The starting design is an antibody Fv directed against bacterial 6-carboxy-5,6,7,8-tetrahydropterin synthase. It sits across a patch of loops and helices, with all three heavy-chain CDRs and all three light-chain CDRs in contact. Every structure here is modelled, and every verdict on binding is a prediction drawn from the modelled interface, not a measurement.

Target sequence: MPWIVRVKRKFNAAHFLTDYHGKPEPLHGHTWTVEVFIKAEELDKGGMGVDFVEIDNFLKDILPDYTLLNDVFDFSPSAENVAKGLYKKVKEKYPNLVKVVVWETETCGAEYYE

Starting design: VH: QVQLQESGPGLVKPSETLSLTCTVSGFSVSMYNWHWVRQAPGKGLEWLGVIYSGGVTRYNTPFTSRLTISVDTSKNQFSLKLSSVTAADTAVYYCARLDFGAFAHWGQGTLVTVSS VL: EIVLTQSPDFQSVTPKEKVTITCRASQSVGDFLHWYQQKPDQSPKLLIKHASELASGIPSRFSGSGSGTDFTLTINSLEAEDAATYYCQQFTKSPATFGQGTKLEIK

Backbone model:
Amino acid sequence: MPWIVRVKRKFNAAHFLTDYHGKPEPLHGHTWTVEVFIKAEELDKGGMGVDFVEIDNFLKDILPDYTLLNDVFDFSPSAENVAKGLYKKVKEKYPNLVKVVVWETETCGAEYYE
Amino acid sequence: QVQLQESGPGLVKPSETLSLTCTVSGFSVSMYNWHWVRQAPGKGLEWLGVIYSGGVTRYNTPFTSRLTISVDTSKNQFSLKLSSVTAADTAVYYCARLDFGAFAHWGQGTLVTVSS
Amino acid sequence: EIVLTQSPDFQSVTPKEKVTITCRASQSVGDFLHWYQQKPDQSPKLLIKHASELASGIPSRFSGSGSGTDFTLTINSLEAEDAATYYCQQFTKSPATFGQGTKLEIK
């Protein structure tokens, strides 16, 4: 297991936490950054472990761009819960997925792994 | 497994308030988002609104003045009230739960007829 | 509001034939387009989620494809039990909306 392939993609979405210090927070938007980490145990003839263009195209299709995350997920869309939700979605296509990292801002994020 | 069951009167007089309850089994009503969808006889599906786990509601635009969605945590239920009903509100009413943008769980539906 | 337009509105089909139903969105919904089957006097049943992912317990004769604005539901070998009305749905933007429906009948 000597390689991990990374792909990073941004998307824009609004959210609100349903309970922040005892009450719902106001609706607000972020540019979210998602990173996926996929293990490669072997390289192909061209020296690639996993085709990161394919991974990026998949992310483009599944990331909920220009949405309210509360209408995408069935839970309060914290960075932690978004990371878990996206992990489960990506894992369906990429069984060698190691983890998903979700950045709510440039400096604050969460990661989910199993 | 979540199970959803609508209940309420099947007949409501015009100008009165339609009131329905959805009983939730298998999950805490306070922890998730809950939706109402209706279907007039022979017609398509129409989303009415949602109550989010924190109690915030959002209603489809035509219903904002008449629709109230609420939660009763002690009975593990959520409810719909639609005021000032007309014959146009005759429909099968469904409660539903969303998963990744899709309505994966539906109640059996209950027909409400608006008639004098 | 995102309008979903299905085609055809109605189709009479022979068992074992391939059936194709389309859904066109007025704005891009990415892959967030879902398909439902509804039989008379029953609630809708989720068939396909996210354009192409088969929902749990759904026979493999059902498939979905498309992205953005143009989507297709395919039934590869129609069975008598597939007589129903089919709806597409999105919730990328509020309000959630459904196509007007496609009714399939068996000849």
């Amino acid at each position: 297991m000597p390689w991990i392939v990374r792909v990073k993609r941004k998307f824009n979405a609004a959210h609100f936490l349903t309970d922040y210090h005892g009450k719902p927070e106001p609706l607000h938007g972020h540019t979210w950054t998602v990173e996926v980490f996929i293990k490669a145990e072997e390289l192909d003839k061209g020296g690639m472990g996993v085709d990161f263009v394919e991974i990026d195209n998949f992310l483009k299709d599944i990331l909920p761009d220009y949405t309210l995350l509360n209408d995408v997920f069935d839970f309060s869309p914290s960075a932690e819960n978004v990371a878990k939700g996206l992990y489960k979605k990506v894992k369906e296509k990429y069984p060698n997925l190691v983890k998903v990292v979700v950045w709510e801002t440039e400096t604050c994020g969460a990661e989910y792994y199993e | 497994q979540v199970q959803l069951q609508e209940s309420g009167p099947g007949l409501v007089k015009p100008s009165e308030t339609l009131s329905l309850t959805c009983t939730v089994s298998g999950f805490s009503v306070s922890m998730y988002n809950w939706h109402w969808v209706r279907q007039a006889p022979g017609k398509g599906l129409e989303w009415l609104g949602v109550i989010y786990s924190g109690g915030v509601t959002r209603y489809n635009t035509p219903f904002t003045s008449r629709l109230t969605i609420s939660v009763d945590t002690s009975k593990n239920q959520f409810s719909l009230k639609l005021s000032s009903v007309t014959a146009a509100d005759t429909a099968v009413y469904y409660c539903a739960r969303l998963d990744f943008g899709a309505f994966a769980h539906w109640g059996q539906g209950t027909l409400v007829t608006v008639s004098s | 509001e995102i309008v979903l337009t299905q085609s055809p509105d109605f189709q009479s089909v022979t068992p074992k034939e391939k059936v194709t139903i389309t859904c066109r969105a007025s704005q891009s919904v990415g892959d967030f387009l879902h398909w439902y089957q509804q039989k008379p006097d029953q609630s809708p049943k989720l068939l396909i989620k996210h354009a192409s992912e088969l929902a749990s317990g759904i026979p493999s004769r059902f498939s979905g494809s498309g992205s953005g604005t143009d989507f297709t539901l395919t039934i590869n070998s129609l069975e008598a039990e597939d007589a129903a009305t089919y709806y597409c749905q999105q919730f990328t933007k509020s309000p959630a909306t459904f196509g007007q429906g496609t009714k399939l009948e068996i000849k």

Residues are numbered sequentially along each chain. Heavy-chain Tyr32, Asn33 and Arg97 gather around target Asp74, while heavy-chain Tyr52 and Arg58 join light-chain Phe91 at target Asp71. The CDR-H3 backbone hydrogen-bonds to that of target Val72. CDR-H2 also covers target Phe16, Thr18 and Pro24, and the light chain reaches target Asp61, Ile62, Pro64 and Lys89. Each mutant is made from, and compared with, the best design so far, called the incumbent.

## Mutant 1: heavy-chain position 99

The heavy-chain edit p.Asp99Met, in CDR-H3, ranks worse than the starting design. The aspartate only grazes target Val72, and the methionine mutant cannot be placed reliably on the target. So faint an original contact does not explain the loss.

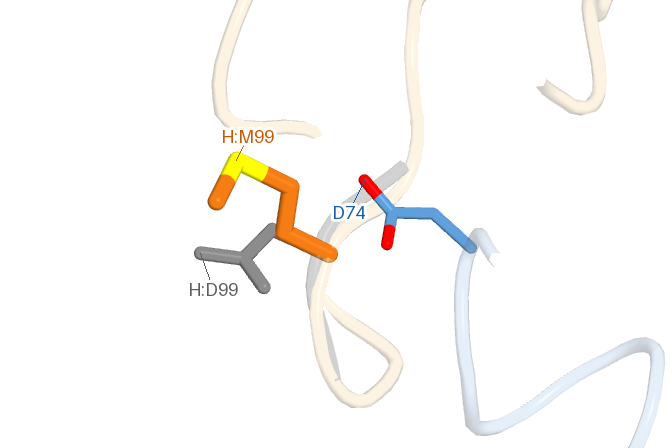
Heavy-chain p.Asp99Met near target Asp74, with the old side chain in gray, the new one in orange and the target in blue. These views use one predicted model apiece and draw its polar contacts as dashes; the text follows the consensus of the predictions, so the two can differ.

## Mutant 2: heavy-chain position 56

With heavy-chain p.Val56Leu, in CDR-H2, predicted binding is essentially unchanged. Valine rests against target Phe16 and Pro24, whereas leucine touches only Phe16. The proline contact appears dispensable when a hydrophobic side chain still meets the aromatic ring. The incumbent keeps valine.

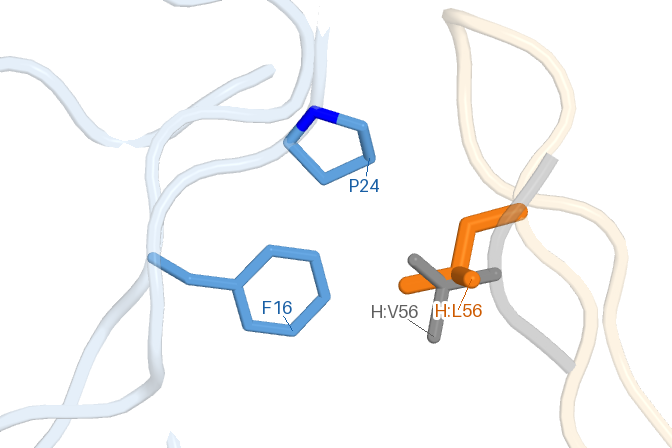
Heavy-chain p.Val56Leu beside target Phe16 and Pro24.

## Mutant 3: heavy-chain position 100

Heavy-chain p.Phe100Met, in CDR-H3, ranks about level with the incumbent and is not adopted. Phenylalanine nestles among target Val72, Phe73, Leu86 and Lys89. Methionine preserves the backbone hydrogen bond to Val72 but packs only against Phe73.

Elsewhere, heavy-chain Asn33 loses its hydrogen bond to target Asp74, and heavy-chain Arg97 its packing there. Light-chain Asp31 leaves the like charge of target Asp61, touches target Ile62 and forms a salt bridge with target Lys89. These gains and losses may cancel.

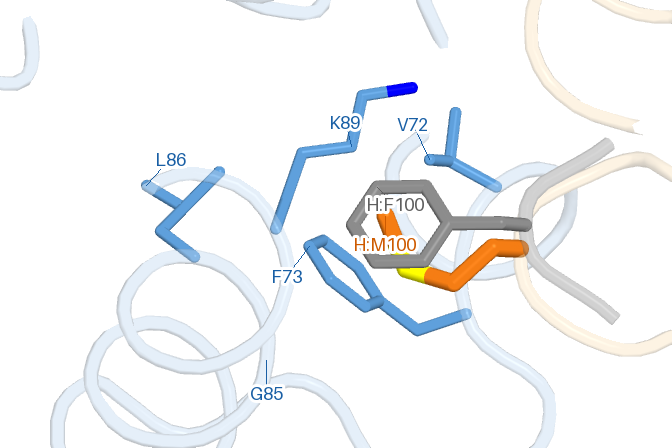
Heavy-chain p.Phe100Met among target Val72, Phe73, Leu86 and Lys89.

## Mutant 4: heavy-chain position 101

The CDR-H3 edit p.Gly101Lys in the heavy chain is expected to reduce affinity. Glycine shares a backbone hydrogen bond with target Val72, while the lysine mutant yields no dependable bound structure. A charge may be unwelcome beside that nonpolar valine, though no modelled contact confirms this.

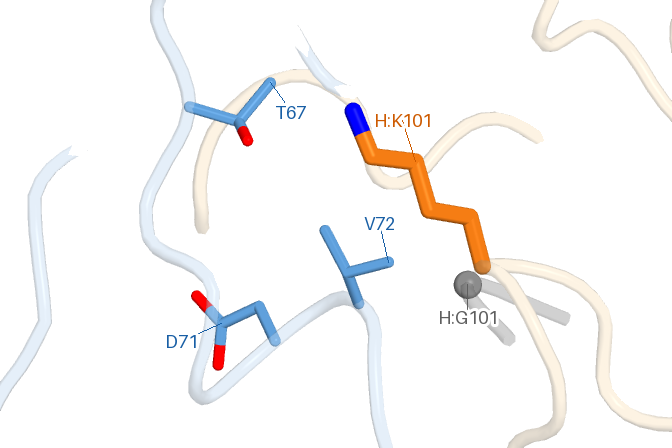
Heavy-chain p.Gly101Lys with target Thr67, Asp71 and Val72.

## Mutant 5: heavy-chain position 54

Predicted binding is sharply reduced by heavy-chain p.Gly54Asp, in CDR-H2. Glycine just brushes target Thr18 and Pro24, and the mutant's placement is uncertain. There may be no room for a charged side chain, or the loop may need a backbone shape that glycine adopts most easily.

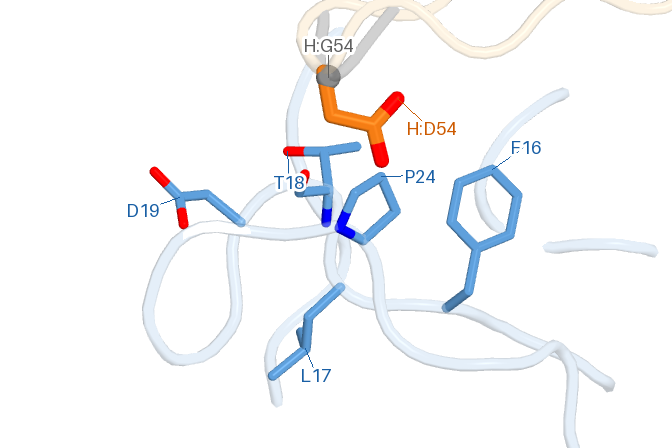
Heavy-chain p.Gly54Asp laid onto the incumbent's pose, near target Phe16, Thr18, Asp19 and Pro24.

## Mutant 6: heavy-chain position 52

Heavy-chain p.Tyr52Val, also in CDR-H2, ranks far worse. Tyrosine lies against target Phe16 and Asn70 and hydrogen-bonds to target Asp71. The valine mutant gives no trustworthy complex to inspect, but a short side chain with no hydroxyl is unlikely to do either job.

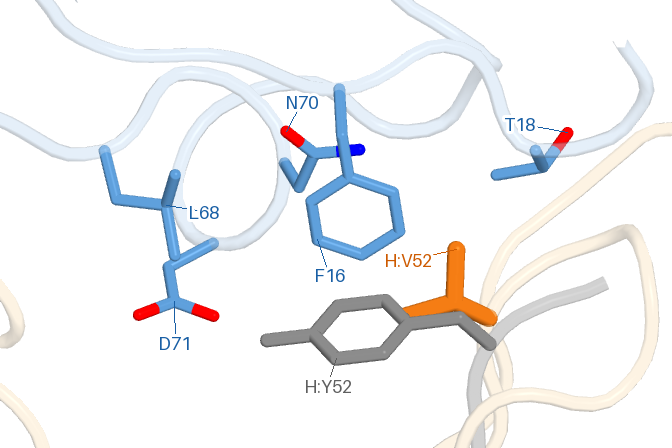
Heavy-chain p.Tyr52Val facing target Phe16, Asn70 and Asp71.

## Mutant 7: light-chain position 91

Light-chain p.Phe91Tyr, in CDR-L3, leaves predicted binding about the same. Both rings rest on target Asp71, and tyrosine adds a hydrogen bond to it. The new bond may merely repay the cost of stripping water from the two polar groups. Phenylalanine stays.

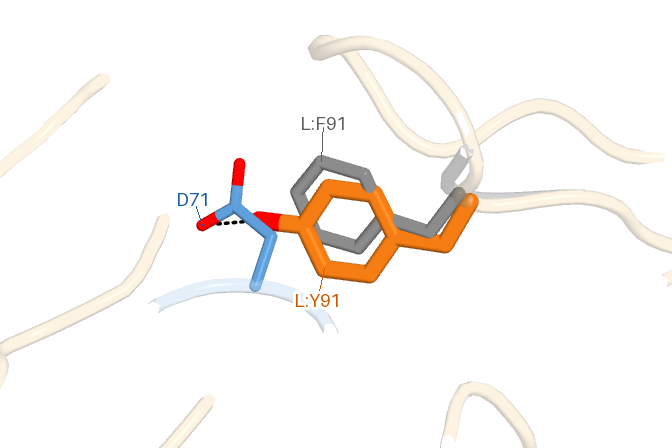
Light-chain p.Phe91Tyr next to target Asp71.

## Mutant 8: heavy-chain position 33

The heavy-chain edit p.Asn33Thr, in CDR-H1, is expected to enhance affinity. Asparagine hydrogen-bonds to the backbone of target Asn70 and, through its own backbone, to target Asp74. Threonine gives up Asn70 and concentrates on Asp74, packing against it and bonding to its backbone through both main chain and side chain. The short reach of the hydroxyl seems well matched to this target loop. This mutant becomes the incumbent.

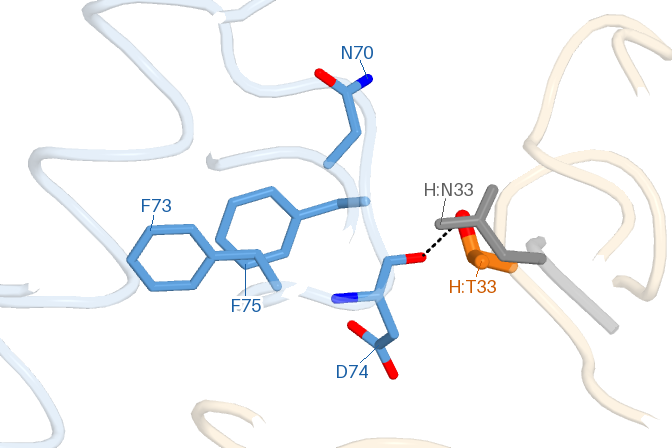
Heavy-chain p.Asn33Thr with target Asn70, Phe73, Asp74 and Phe75.

## Mutant 9: heavy-chain position 99

Adding heavy-chain p.Asp99Leu reduces predicted binding. Aspartate skims target Val72, and leucine does little more, skimming Val72 and Asp74. Its neighbours change, however: heavy-chain Arg97 stops packing against target Asp74, and heavy-chain Leu98 shifts from target Asp71 to Val72. Since both hydrophobic replacements fare poorly, the aspartate may help hold CDR-H3 in shape.

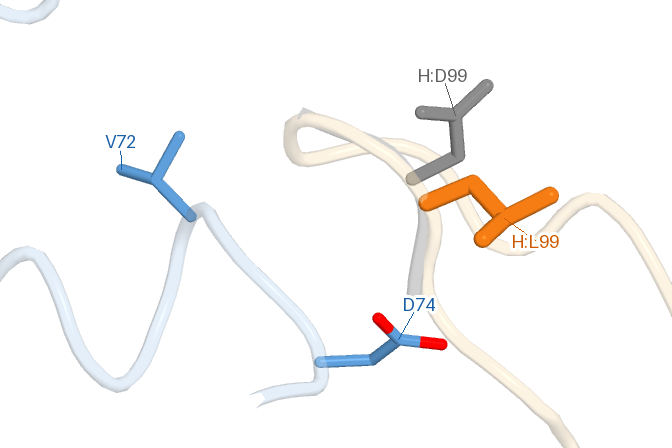
Heavy-chain p.Asp99Leu near target Val72 and Asp74.

## Mutant 10: heavy-chain position 97

Heavy-chain p.Arg97Asn, at the base of CDR-H3, ranks worse. Arginine lies against target Asp74 and forms a salt bridge with it, whereas the shorter, neutral asparagine hardly reaches it. Light-chain Lys49 is no longer close to the like charge of target Lys89, but any relief apparently fails to offset the missing ion pair.

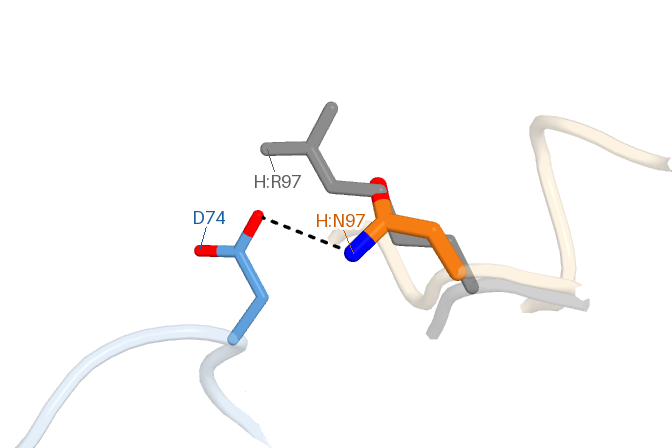
Heavy-chain p.Arg97Asn opposite target Asp74.

## Mutant 11: heavy-chain position 97

At the same site, heavy-chain p.Arg97Ile is expected to reduce affinity. Isoleucine cannot form arginine's salt bridge with target Asp74, and the mutant has no well-defined binding geometry. A polar and a nonpolar substitute both fall short, which suggests that arginine's charge and reach matter.

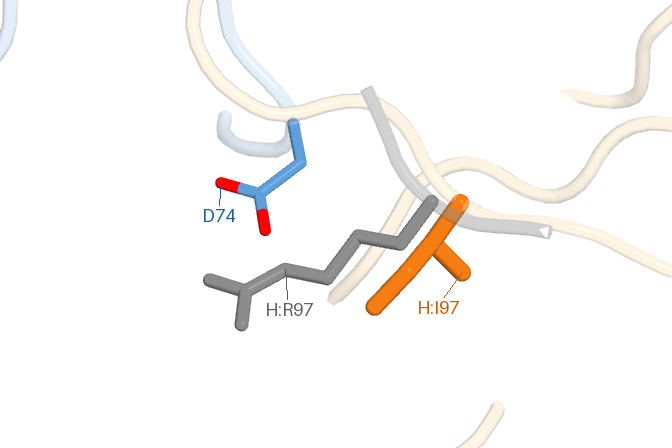
Heavy-chain p.Arg97Ile with target Asp74.

## Mutant 12: heavy-chain position 100

With heavy-chain p.Phe100Val, predicted binding is greatly reduced. The phenyl ring spans target Val72, Phe73, Leu86 and Lys89, while the valine mutant cannot be positioned with confidence. Methionine is tolerated here, so aromaticity seems less important than a hydrophobic side chain long enough to reach into the patch.

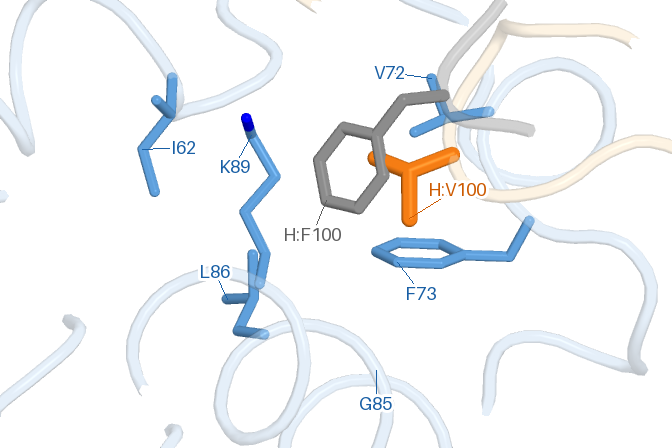
Heavy-chain p.Phe100Val among target Val72, Phe73, Leu86 and Lys89.

## Mutant 13: heavy-chain position 101

Heavy-chain p.Gly101Met ranks better than the incumbent. Methionine retains glycine's backbone hydrogen bond with target Val72 and adds packing against that residue. Nearby, heavy-chain Phe100 gains contact with target Pro64, while light-chain Phe32 loses contact with target Leu63. Lysine is similarly long and flexible yet ranks worse here, so methionine's nonpolar character is the likely advantage. The edit is carried forward alongside heavy-chain p.Asn33Thr.

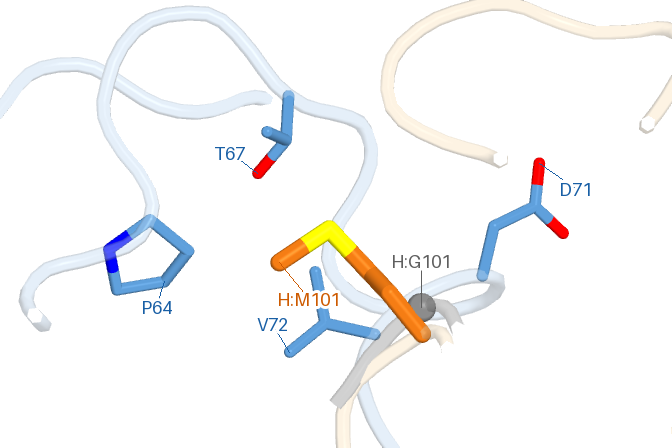
Heavy-chain p.Gly101Met with target Pro64, Thr67, Asp71 and Val72.

## Mutant 14: light-chain position 31

Predicted binding is improved by light-chain p.Asp31Lys, in CDR-L1. The aspartate holds a negative charge close to target Asp61. Lysine instead lies against Asp61 and forms a salt bridge with it. Turning repulsion into attraction probably accounts for the gain, even though heavy-chain Phe100 loses its contact with target Pro64. The incumbent now carries this edit too.

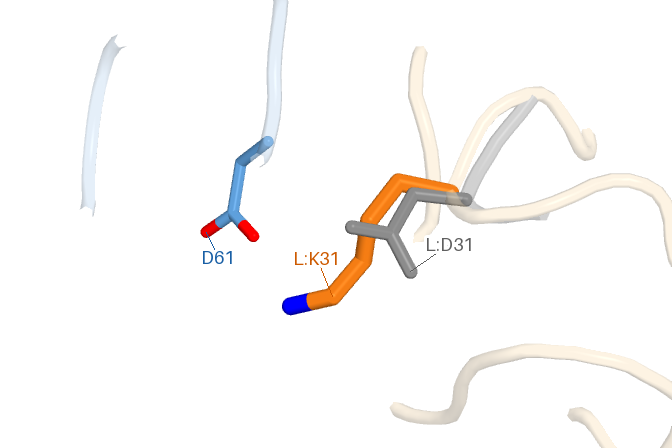
Light-chain p.Asp31Lys beside target Asp61.

## Mutant 15: light-chain position 32

The neighbouring light-chain edit p.Phe32Tyr ranks worse. Phenylalanine covers target Ile62 and Pro64. Tyrosine keeps Pro64 and hydrogen-bonds to the backbone of target Leu63, but it loses Ile62, and light-chain Lys31 no longer packs against target Asp61. Accommodating the hydroxyl seems to cost more in packing than its bond returns.

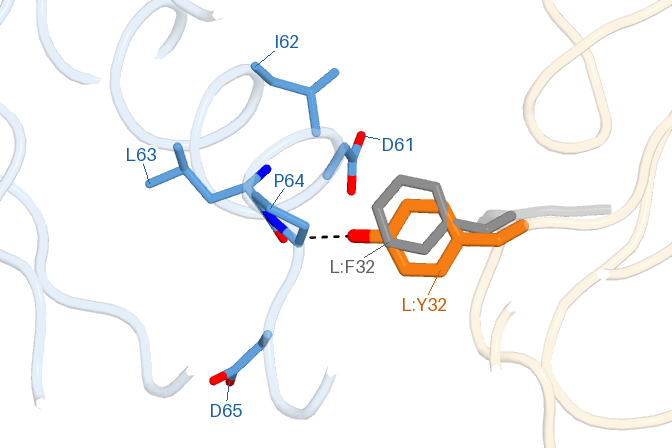
Light-chain p.Phe32Tyr along target Asp61, Ile62, Leu63 and Pro64.

## Mutant 16: heavy-chain position 52

Heavy-chain p.Tyr52Lys is expected to reduce affinity severely. Lysine still touches target Asn70 and replaces tyrosine's hydrogen bond to target Asp71 with a salt bridge, but contact with target Phe16 disappears. Taken with the valine result, this suggests that the aromatic ring supplies packing for which an ion pair cannot compensate.

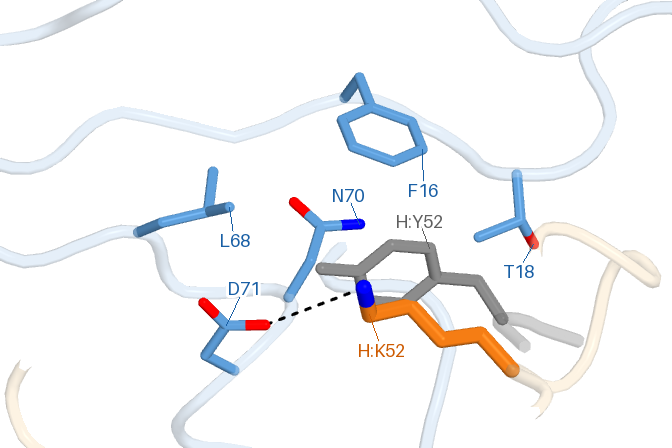
Heavy-chain p.Tyr52Lys facing target Phe16, Asn70 and Asp71.

## Mutant 17: heavy-chain position 33

The heavy-chain edit p.Thr33Trp ranks far worse. Tryptophan spreads over target Thr18, Asn70 and the stretch from Phe73 to Pro77, but makes none of threonine's hydrogen bonds to Asp74. Heavy-chain Ser53 gains a backbone hydrogen bond to target Thr18, while heavy-chain Phe100 loses contact with target Lys89. The bulky ring probably crowds a closely fitted polar site, so touching more residues need not mean a better fit.

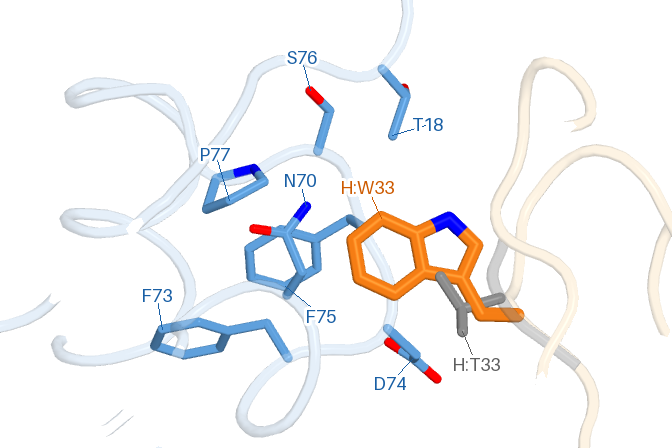
Heavy-chain p.Thr33Trp with target Thr18, Asn70 and Phe73 through Pro77.

## What the target wants from a binder

The best design combines heavy-chain p.Asn33Thr and p.Gly101Met with light-chain p.Asp31Lys. It ranks far better than the starting design, and its interface is predicted with confidence.

Final design: VH: QVQLQESGPGLVKPSETLSLTCTVSGFSVSMYTWHWVRQAPGKGLEWLGVIYSGGVTRYNTPFTSRLTISVDTSKNQFSLKLSSVTAADTAVYYCARLDFMAFAHWGQGTLVTVSS VL: EIVLTQSPDFQSVTPKEKVTITCRASQSVGKFLHWYQQKPDQSPKLLIKHASELASGIPSRFSGSGSGTDFTLTINSLEAEDAATYYCQQFTKSPATFGQGTKLEIK

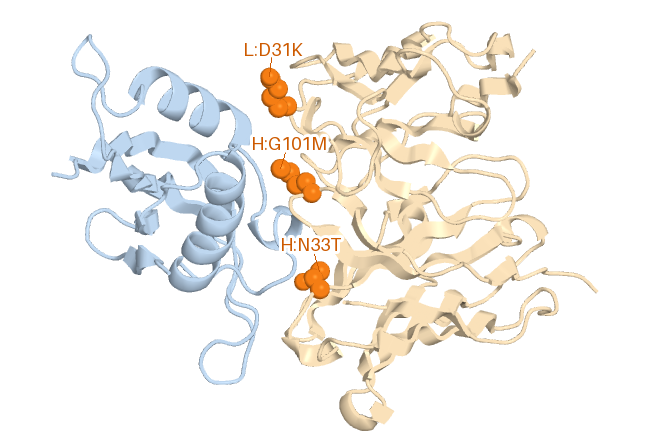
The whole final complex, with the target in pale blue, the binder in pale orange and the side chains that differ from the start as orange spheres.

The predictions favor an interface centred on target Asn70 through Asp74. At target Asp74, they prefer a small hydrogen-bonding threonine at heavy-chain position 33 and a long, positive arginine at heavy-chain 97. Around target Val72 and Phe73, they call for sizeable nonpolar side chains: phenylalanine or methionine at heavy-chain 100, and methionine at heavy-chain 101. Heavy-chain 52 is best served by tyrosine, which links target Phe16 to Asp71. On the light chain, a positive residue at 31 complements target Asp61, and phenylalanine at 32 suits target Ile62 and Pro64.

The heavy-chain changes to avoid, by the same predictions, are great bulk at 33, loss of the ring at 52, aspartate in place of Gly54, a neutral residue at 97, hydrophobic replacements for Asp99, a short side chain at 100 and lysine at 101. An added hydrogen bond or salt bridge is no assurance of better predicted binding, especially when it displaces aromatic packing.